The target is a trafficking protein particle complex subunit from green algae of the order Chlamydomonadales. Its binding site is a mostly helical surface where hydrophobic side chains lie among charged ones, with a few loop residues joining in.

Target sequence: MHARMQGLSIQPQHQGGNVSQTTFNPKKRCADVCMELLLLESVHLYKNRGAPAASAALEAIGMRVGKQLAERYTKDRPRLGETLEVIKFLCKDFWLLVFKKQVDNLRTNHKGVYVLTDNNFRWLSRSPPISSAGGDPSQEEALREVALQHLHLPCGILRGAMIQLGVPCTVEADHKLSPPACAFTIRLS

The starting design, a 63-residue minibinder: NHPYVFTPEQKERLFNLFLELAQILKDEIERAKESGEGYEVIKFPATAPYYTTAYFMKAVMNE

The two are predicted to dock like this:
Amino acid sequence: MHARMQGLSIQPQHQGGNVSQTTFNPKKRCADVCMELLLLESVHLYKNRGAPAASAALEAIGMRVGKQLAERYTKDRPRLGETLEVIKFLCKDFWLLVFKKQVDNLRTNHKGVYVLTDNNFRWLSRSPPISSAGGDPSQEEALREVALQHLHLPCGILRGAMIQLGVPCTVEADHKLSPPACAFTIRLS
Amino acid sequence: NHPYVFTPEQKERLFNLFLELAQILKDEIERAKESGEGYEVIKFPATAPYYTTAYFMKAVMNE
Repeated sequence: MHARMQGLSIQPQHQGGNVSQTTFNPKKRCADVCMELLLLESVHLYKNRGAPAASAALEAIGMRVGKQLAERYTKDRPRLGETLEVIKFLCKDFWLLVFKKQVDNLRTNHKGVYVLTDNNFRWLSRSPPISSAGGDPSQEEALREVALQHLHLPCGILRGAMIQLGVPCTVEADHKLSPPACAFTIRLS
Repeated sequence: NHPYVFTPEQKERLFNLFLELAQILKDEIERAKESGEGYEVIKFPATAPYYTTAYFMKAVMNE
């Protein structure tokens, strides 16, 4: 999937998280966990309606959320000018504000495709590791399908944010994920 | 508006979960305000998680 992308890799500058302990006190992380728990319940509630319905609903909700978040977080700054600046904002500031870390890797083919990798995505922290399948390929695929249900909302959020910032696109999660690691592919329209 | 949006019954379940979590969050904020030292309620990065949750519930409940 990503071999063609690797020759054009643009590595974001990630430093190990230097966070104020007063800002991320464990007693004050309820707000961070609330969204994770609501997402878990939302995925559960859609279980009996079939995967396509859940995907569409969570993505649509995500787009409305992402639009509002991007509007709020760019309200006090000049409009970002170029598409690459919007992508960098998404990988650094936006990711930190929403997912509490920066993207671990950004790759591009310089033709409108960007792949964002997060090696420890908070919204997959409760997904079983693929290794729990004991090497059974069909059980590995089943675990991946369950984990992907949790990625429809973030796909929508990223797409909504991009559209709000003037960059129409699609966003898809990589189906070959190993939770808590995941990757998102953004394709410019 | 979409056929993929939560049913009224599902919205109620999500809203009740949100209310339970929001009460815990409210209690954490009130405790931090009383202590005066470990929390800055209005500091921009610290308030970001509240916006995600709030916008999510707004999207769920309004559609």

The binder's N-terminal loop hydrogen-bonds to target Y46 and R49, and its first helix runs along the target from C30 to L45. Its second helix covers target M35 and L38 and extends over I61, V65, L69 and R72.

Each mutant is made from the best design so far, the incumbent, and compared with it. All structures and changes in binding described here come from computer prediction, and none is measured in the lab.

P49E, in the binder's second helix, is predicted to strengthen binding greatly. The proline rests against target A31, D32 and K100. The glutamate stays against A31 and K100, forms a salt bridge with that lysine, and hydrogen-bonds to the backbone of target C34 and M35. A carboxylate probably suits this spot because it can satisfy both a positive charge and backbone amides, which a proline ring cannot do. Although binder F6 and T52 lose some contacts, this mutant becomes the incumbent.

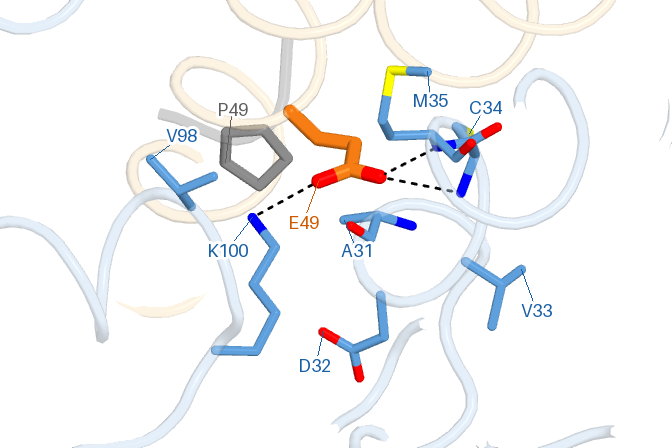
P49E among target A31, D32, C34, M35 and K100, with the old side chain in gray, the new one in orange and target residues in blue. In every panel, a dashed line is a polar contact in that particular model; the text counts only contacts that most of the models share.

Q10E, in the first helix, leaves predicted binding about the same. The glutamine hydrogen-bonds to the backbone of target L45. The glutamate still lies against L45 but exchanges that bond for a salt bridge with target R49. One polar interaction seems to offset the other, and the replacement is not kept.

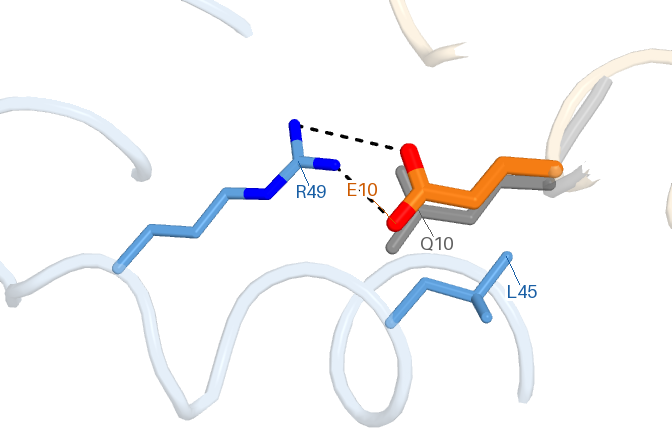
Q10E beside target L45 and R49.

With Y55F, the design is about as likely to bind as before, by the model. Either ring on the second helix sits against target V65, Q68 and L69, but phenylalanine lacks the hydroxyl that bonds to target R72. That bond apparently adds little, and the incumbent stands.

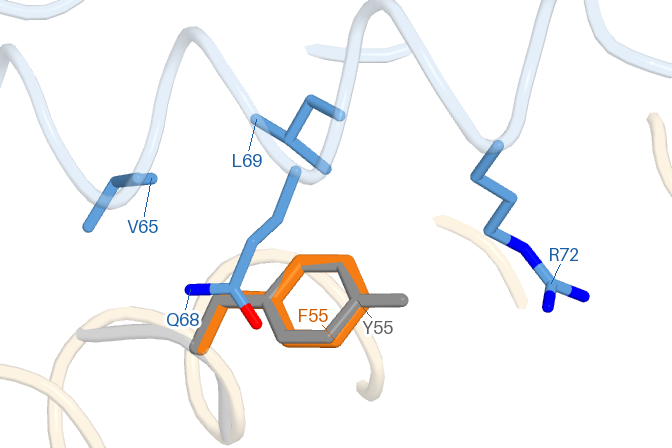
Y55F with target V65, Q68, L69 and R72.

L21G/E63Q also makes no appreciable difference to predicted binding. Binder L21, in the first helix, contacts target C34 and L37, whereas glycine only grazes C34. At the binder's C-terminus, a loosely engaged glutamate becomes a glutamine that hydrogen-bonds to target Y46. A loss and a gain may cancel, or both may be minor. Neither replacement is carried forward from this mutant.

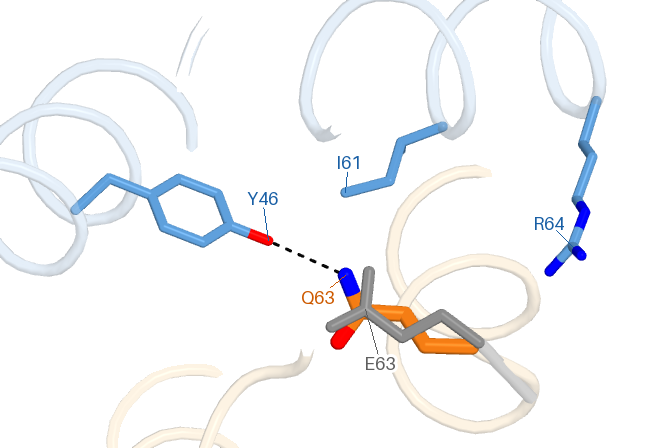
E63Q near target Y46, I61 and R64.

The V41E/T53M mutant is predicted to bind better. Both positions lie in the second helix, and binder residue 41 has no stable contact with the target as either valine or glutamate. At 53, methionine meets the same target residues as threonine: C34, M35 and L38. Its longer, nonpolar side chain may fill this hydrophobic patch more fully, though the pairing prevents crediting it alone. Binder E49 also gains packing against target M35, and binder Y55 against target R72. Both replacements join the incumbent.

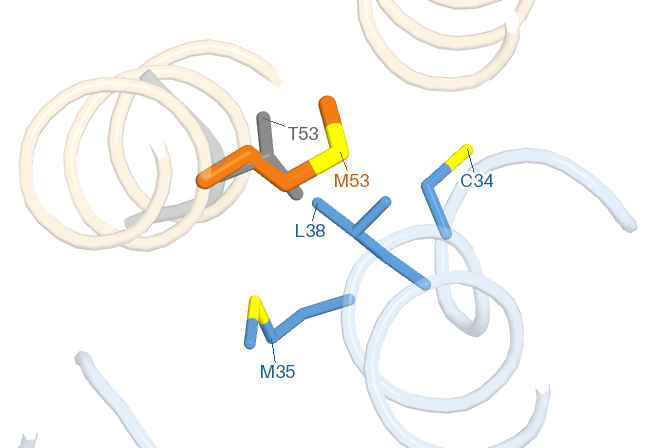
T53M against target C34, M35 and L38, with the old binder superimposed on the new pose.

E28D/Y51H is predicted to bind about as well as this new incumbent. In the first helix, the aspartate settles against target C30, where the glutamate only brushes R29 and A31. In the second, histidine preserves the tyrosine's packing and hydrogen bond with target R72 and adds a bond to Y73. Neighbouring contacts are both gained and lost, which may explain why the extra bond brings no net benefit. The pair is set aside.

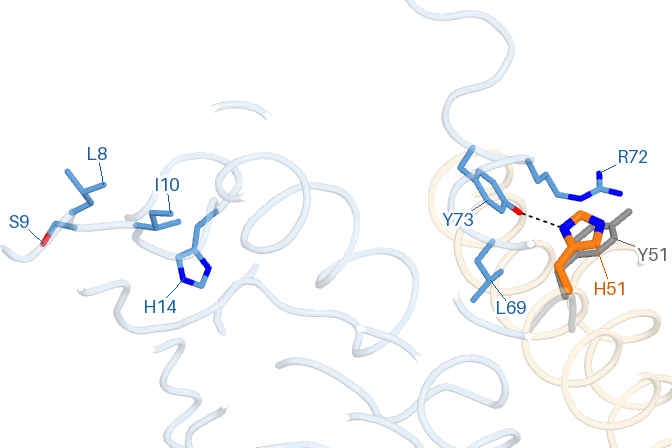
Y51H with target L69, R72 and Y73.

L17V/L25W, two replacements in the first helix, is predicted to weaken binding. Each keeps its target partners, L38 and E41 for position 17 and A31 and C34 for position 25, yet the binder shifts and its Y55 no longer leans on target R72. The bulky tryptophan may force that movement, while valine is shorter than leucine and less suited to a helix. Either could be responsible, and the incumbent retains both leucines.

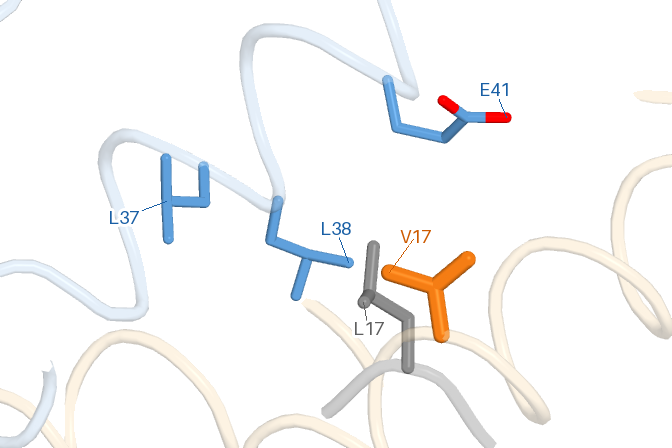
L17V beside target L37, L38 and E41.

P45D has essentially no effect on predicted binding. This second-helix position hydrogen-bonds to target K100 through its backbone, which aspartate does just as proline does. No salt bridge appears, so placing an acid near a lysine does not guarantee that they pair. The proline stays.

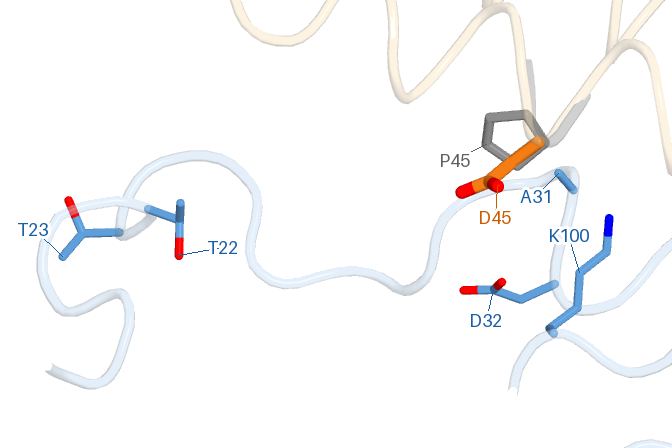
P45D near target A31, D32 and K100.

By the model, L25W/Y55H is less likely to bind. Tryptophan takes over the leucine's contacts with target A31 and C34, and the pose again moves. Histidine keeps the tyrosine's contacts with target V65, Q68 and L69 but loses R72. Binder K58 also gives up its hydrogen bond to target Q68, and binder A59 its contact with target I61. Two mutants containing L25W now share a shift and a poorer prediction, suggesting that the large ring fits badly, although it is never tested alone. The incumbent is unchanged.

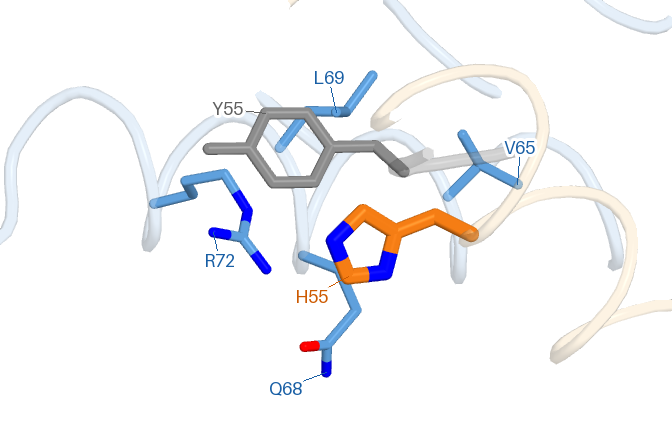
Y55H with target V65, Q68, L69 and R72.

For Q10E/P45S, predicted binding is level with the incumbent's. Binder residue 10 keeps its contacts with target L45 and R49 and gains a salt bridge to the arginine. Serine retains the proline's backbone bond to target K100 and adds another hydrogen bond to it. The pose shifts, and binder E41 pairs with target R29. These added contacts do not explain the flat result, though polar groups generally pay a price for leaving water. Neither replacement is kept.

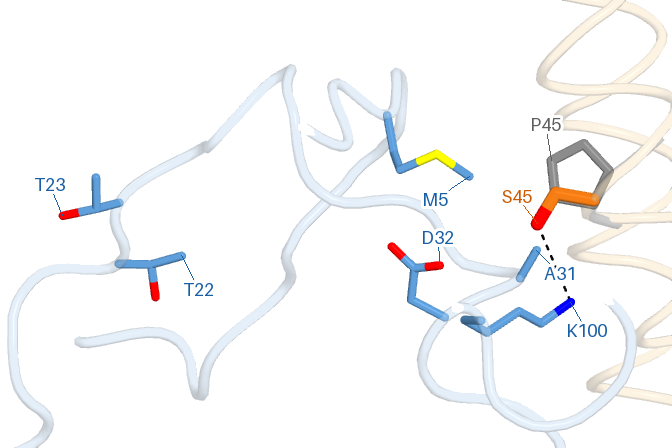
P45S near target A31, D32 and K100.

Y51L is predicted neither to strengthen nor to weaken binding. The tyrosine lies against target R72 and hydrogen-bonds to it, while leucine spreads its contacts over target L69, R72 and Y73. Broader nonpolar packing may make up for the missing bond. The incumbent keeps its tyrosine.

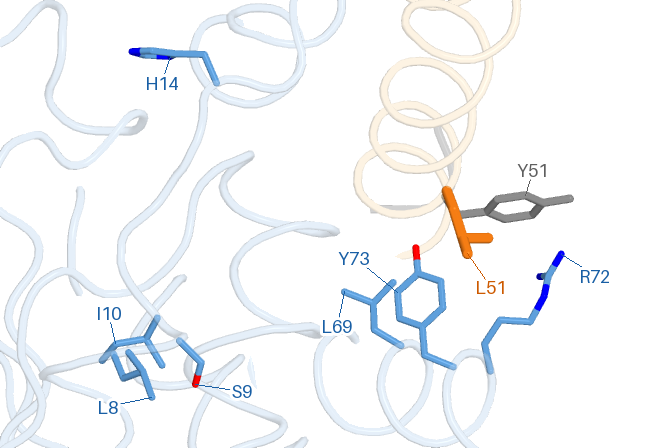
Y51L with target L69, R72 and Y73.

H2N/E63Q, which alters both ends of the binder, is predicted to strengthen binding. The histidine has no lasting target contact, but the asparagine makes a backbone hydrogen bond with target R49. Beside it, binder P3 and Y4 gain backbone bonds to target R49 and Y46 respectively, and Y4 meets target A53. At the other end, glutamine bonds to target Y46, where glutamate only skims R64. The benefit plausibly comes from securing both ends around Y46 and R49. E63Q makes the same bond alongside L21G with no net gain, so its share remains uncertain. Both replacements pass into the incumbent.

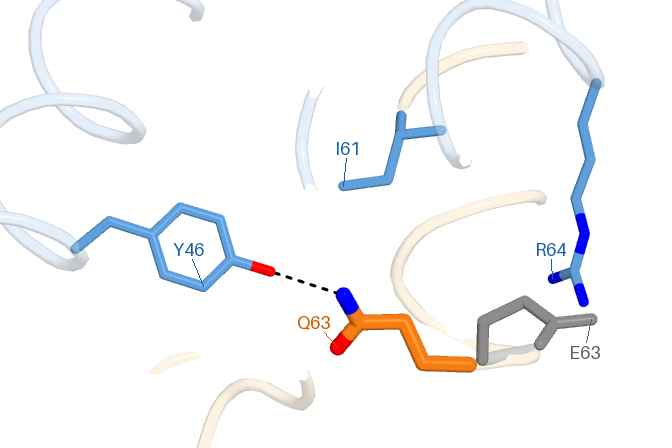
E63Q with target Y46, I61 and R64.

The L14K mutant is predicted to bind far worse. Binder L14, in the first helix, nestles against target E41, S42 and L45. With lysine there, the model cannot place the binder reliably, so no new contacts can be read. A likely cause is that a charge is forced into a space suited to nonpolar packing, even with a target glutamate close by. The leucine remains.

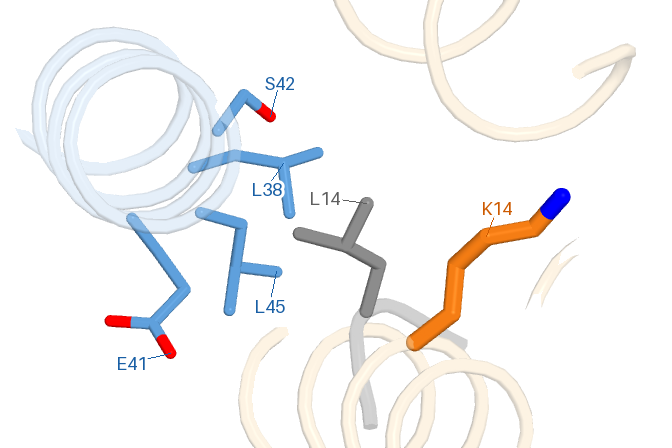
L14K among target L38, E41, S42 and L45, with the mutant superimposed on the incumbent's pose.

Q10E/G38N leaves the design no more or less likely to bind, by the model. Binder residue 10 stays against target L45 and swaps a hydrogen bond with target R49 for a salt bridge. In the binder's connecting loop, G38 has no consistent contact and asparagine scarcely reaches target R29. None of the mutants containing Q10E improves the prediction, so glutamine appears sufficient, and the incumbent holds.

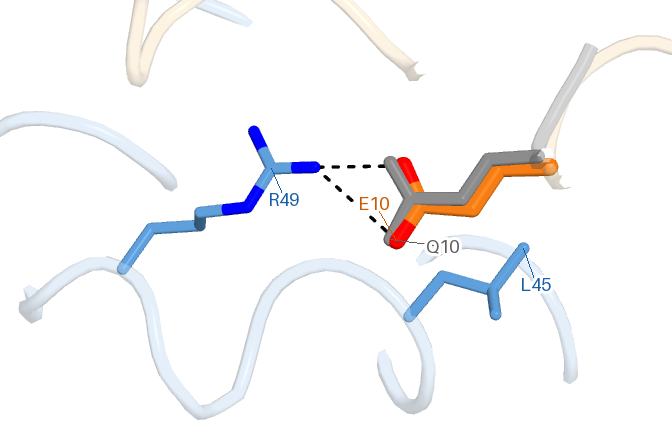
Q10E next to target L45 and R49.

Predicted binding is also about unchanged with L17M/K58N. Methionine keeps the leucine's contacts with target L38 and E41 and reaches L37, but binder L21 loses its own contact with L37. In the second helix, asparagine forfeits the lysine's hydrogen bond to target Q68. The packing seems mostly redistributed, and the pair is not adopted.

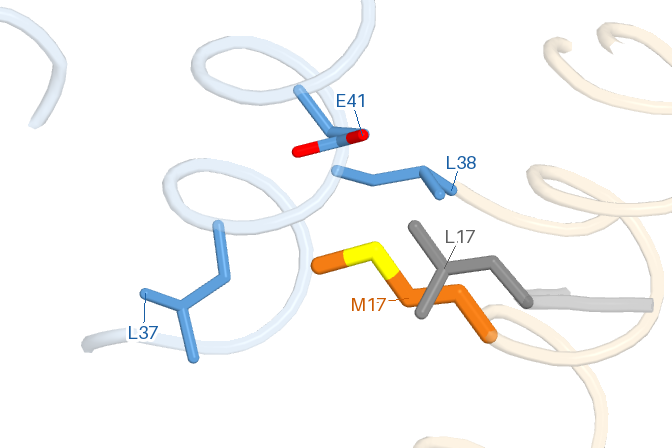
L17M beside target L37, L38 and E41.

The best design overall carries H2N/V41E/P49E/T53M/E63Q. It is predicted to bind far better than the starting design, and its interface is modelled with confidence.

Final sequence: NNPYVFTPEQKERLFNLFLELAQILKDEIERAKESGEGYEEIKFPATAEYYTMAYFMKAVMNQ

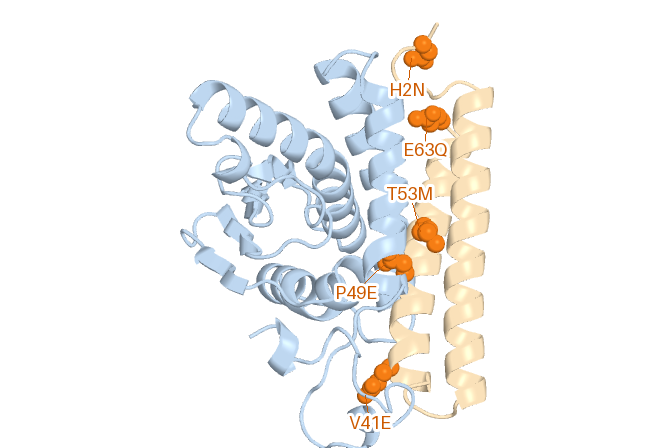
The whole final complex, with the target in pale blue, the binder in pale orange and the side chains that differ from the start as orange spheres.

Against this target, the predictions favor a hydrophobic core with well-placed polar anchors. The clearest anchor is glutamate at binder position 49, which reaches both target K100 and the backbone of C34 and M35. For the core, they favor leucine at binder position 14 and are consistent with leucine or methionine at 17 and leucine at 25. Methionine at 53, introduced with glutamate at 41, is favored against target C34, M35 and L38. Binder T52 and F56 also sit in the modelled core, though neither is varied. At the ends, asparagine at 2 and glutamine at 63 are favored as a pair, bonding to target R49 and Y46.

The predictions allow more freedom elsewhere on the binder: tyrosine or phenylalanine at 55, tyrosine, histidine or leucine at 51, and proline, aspartate or serine at 45. A salt bridge from position 10 brings no predicted advantage. They argue most strongly against lysine at 14, and more tentatively against tryptophan at 25 and the replacements that accompany it, valine at 17 and histidine at 55.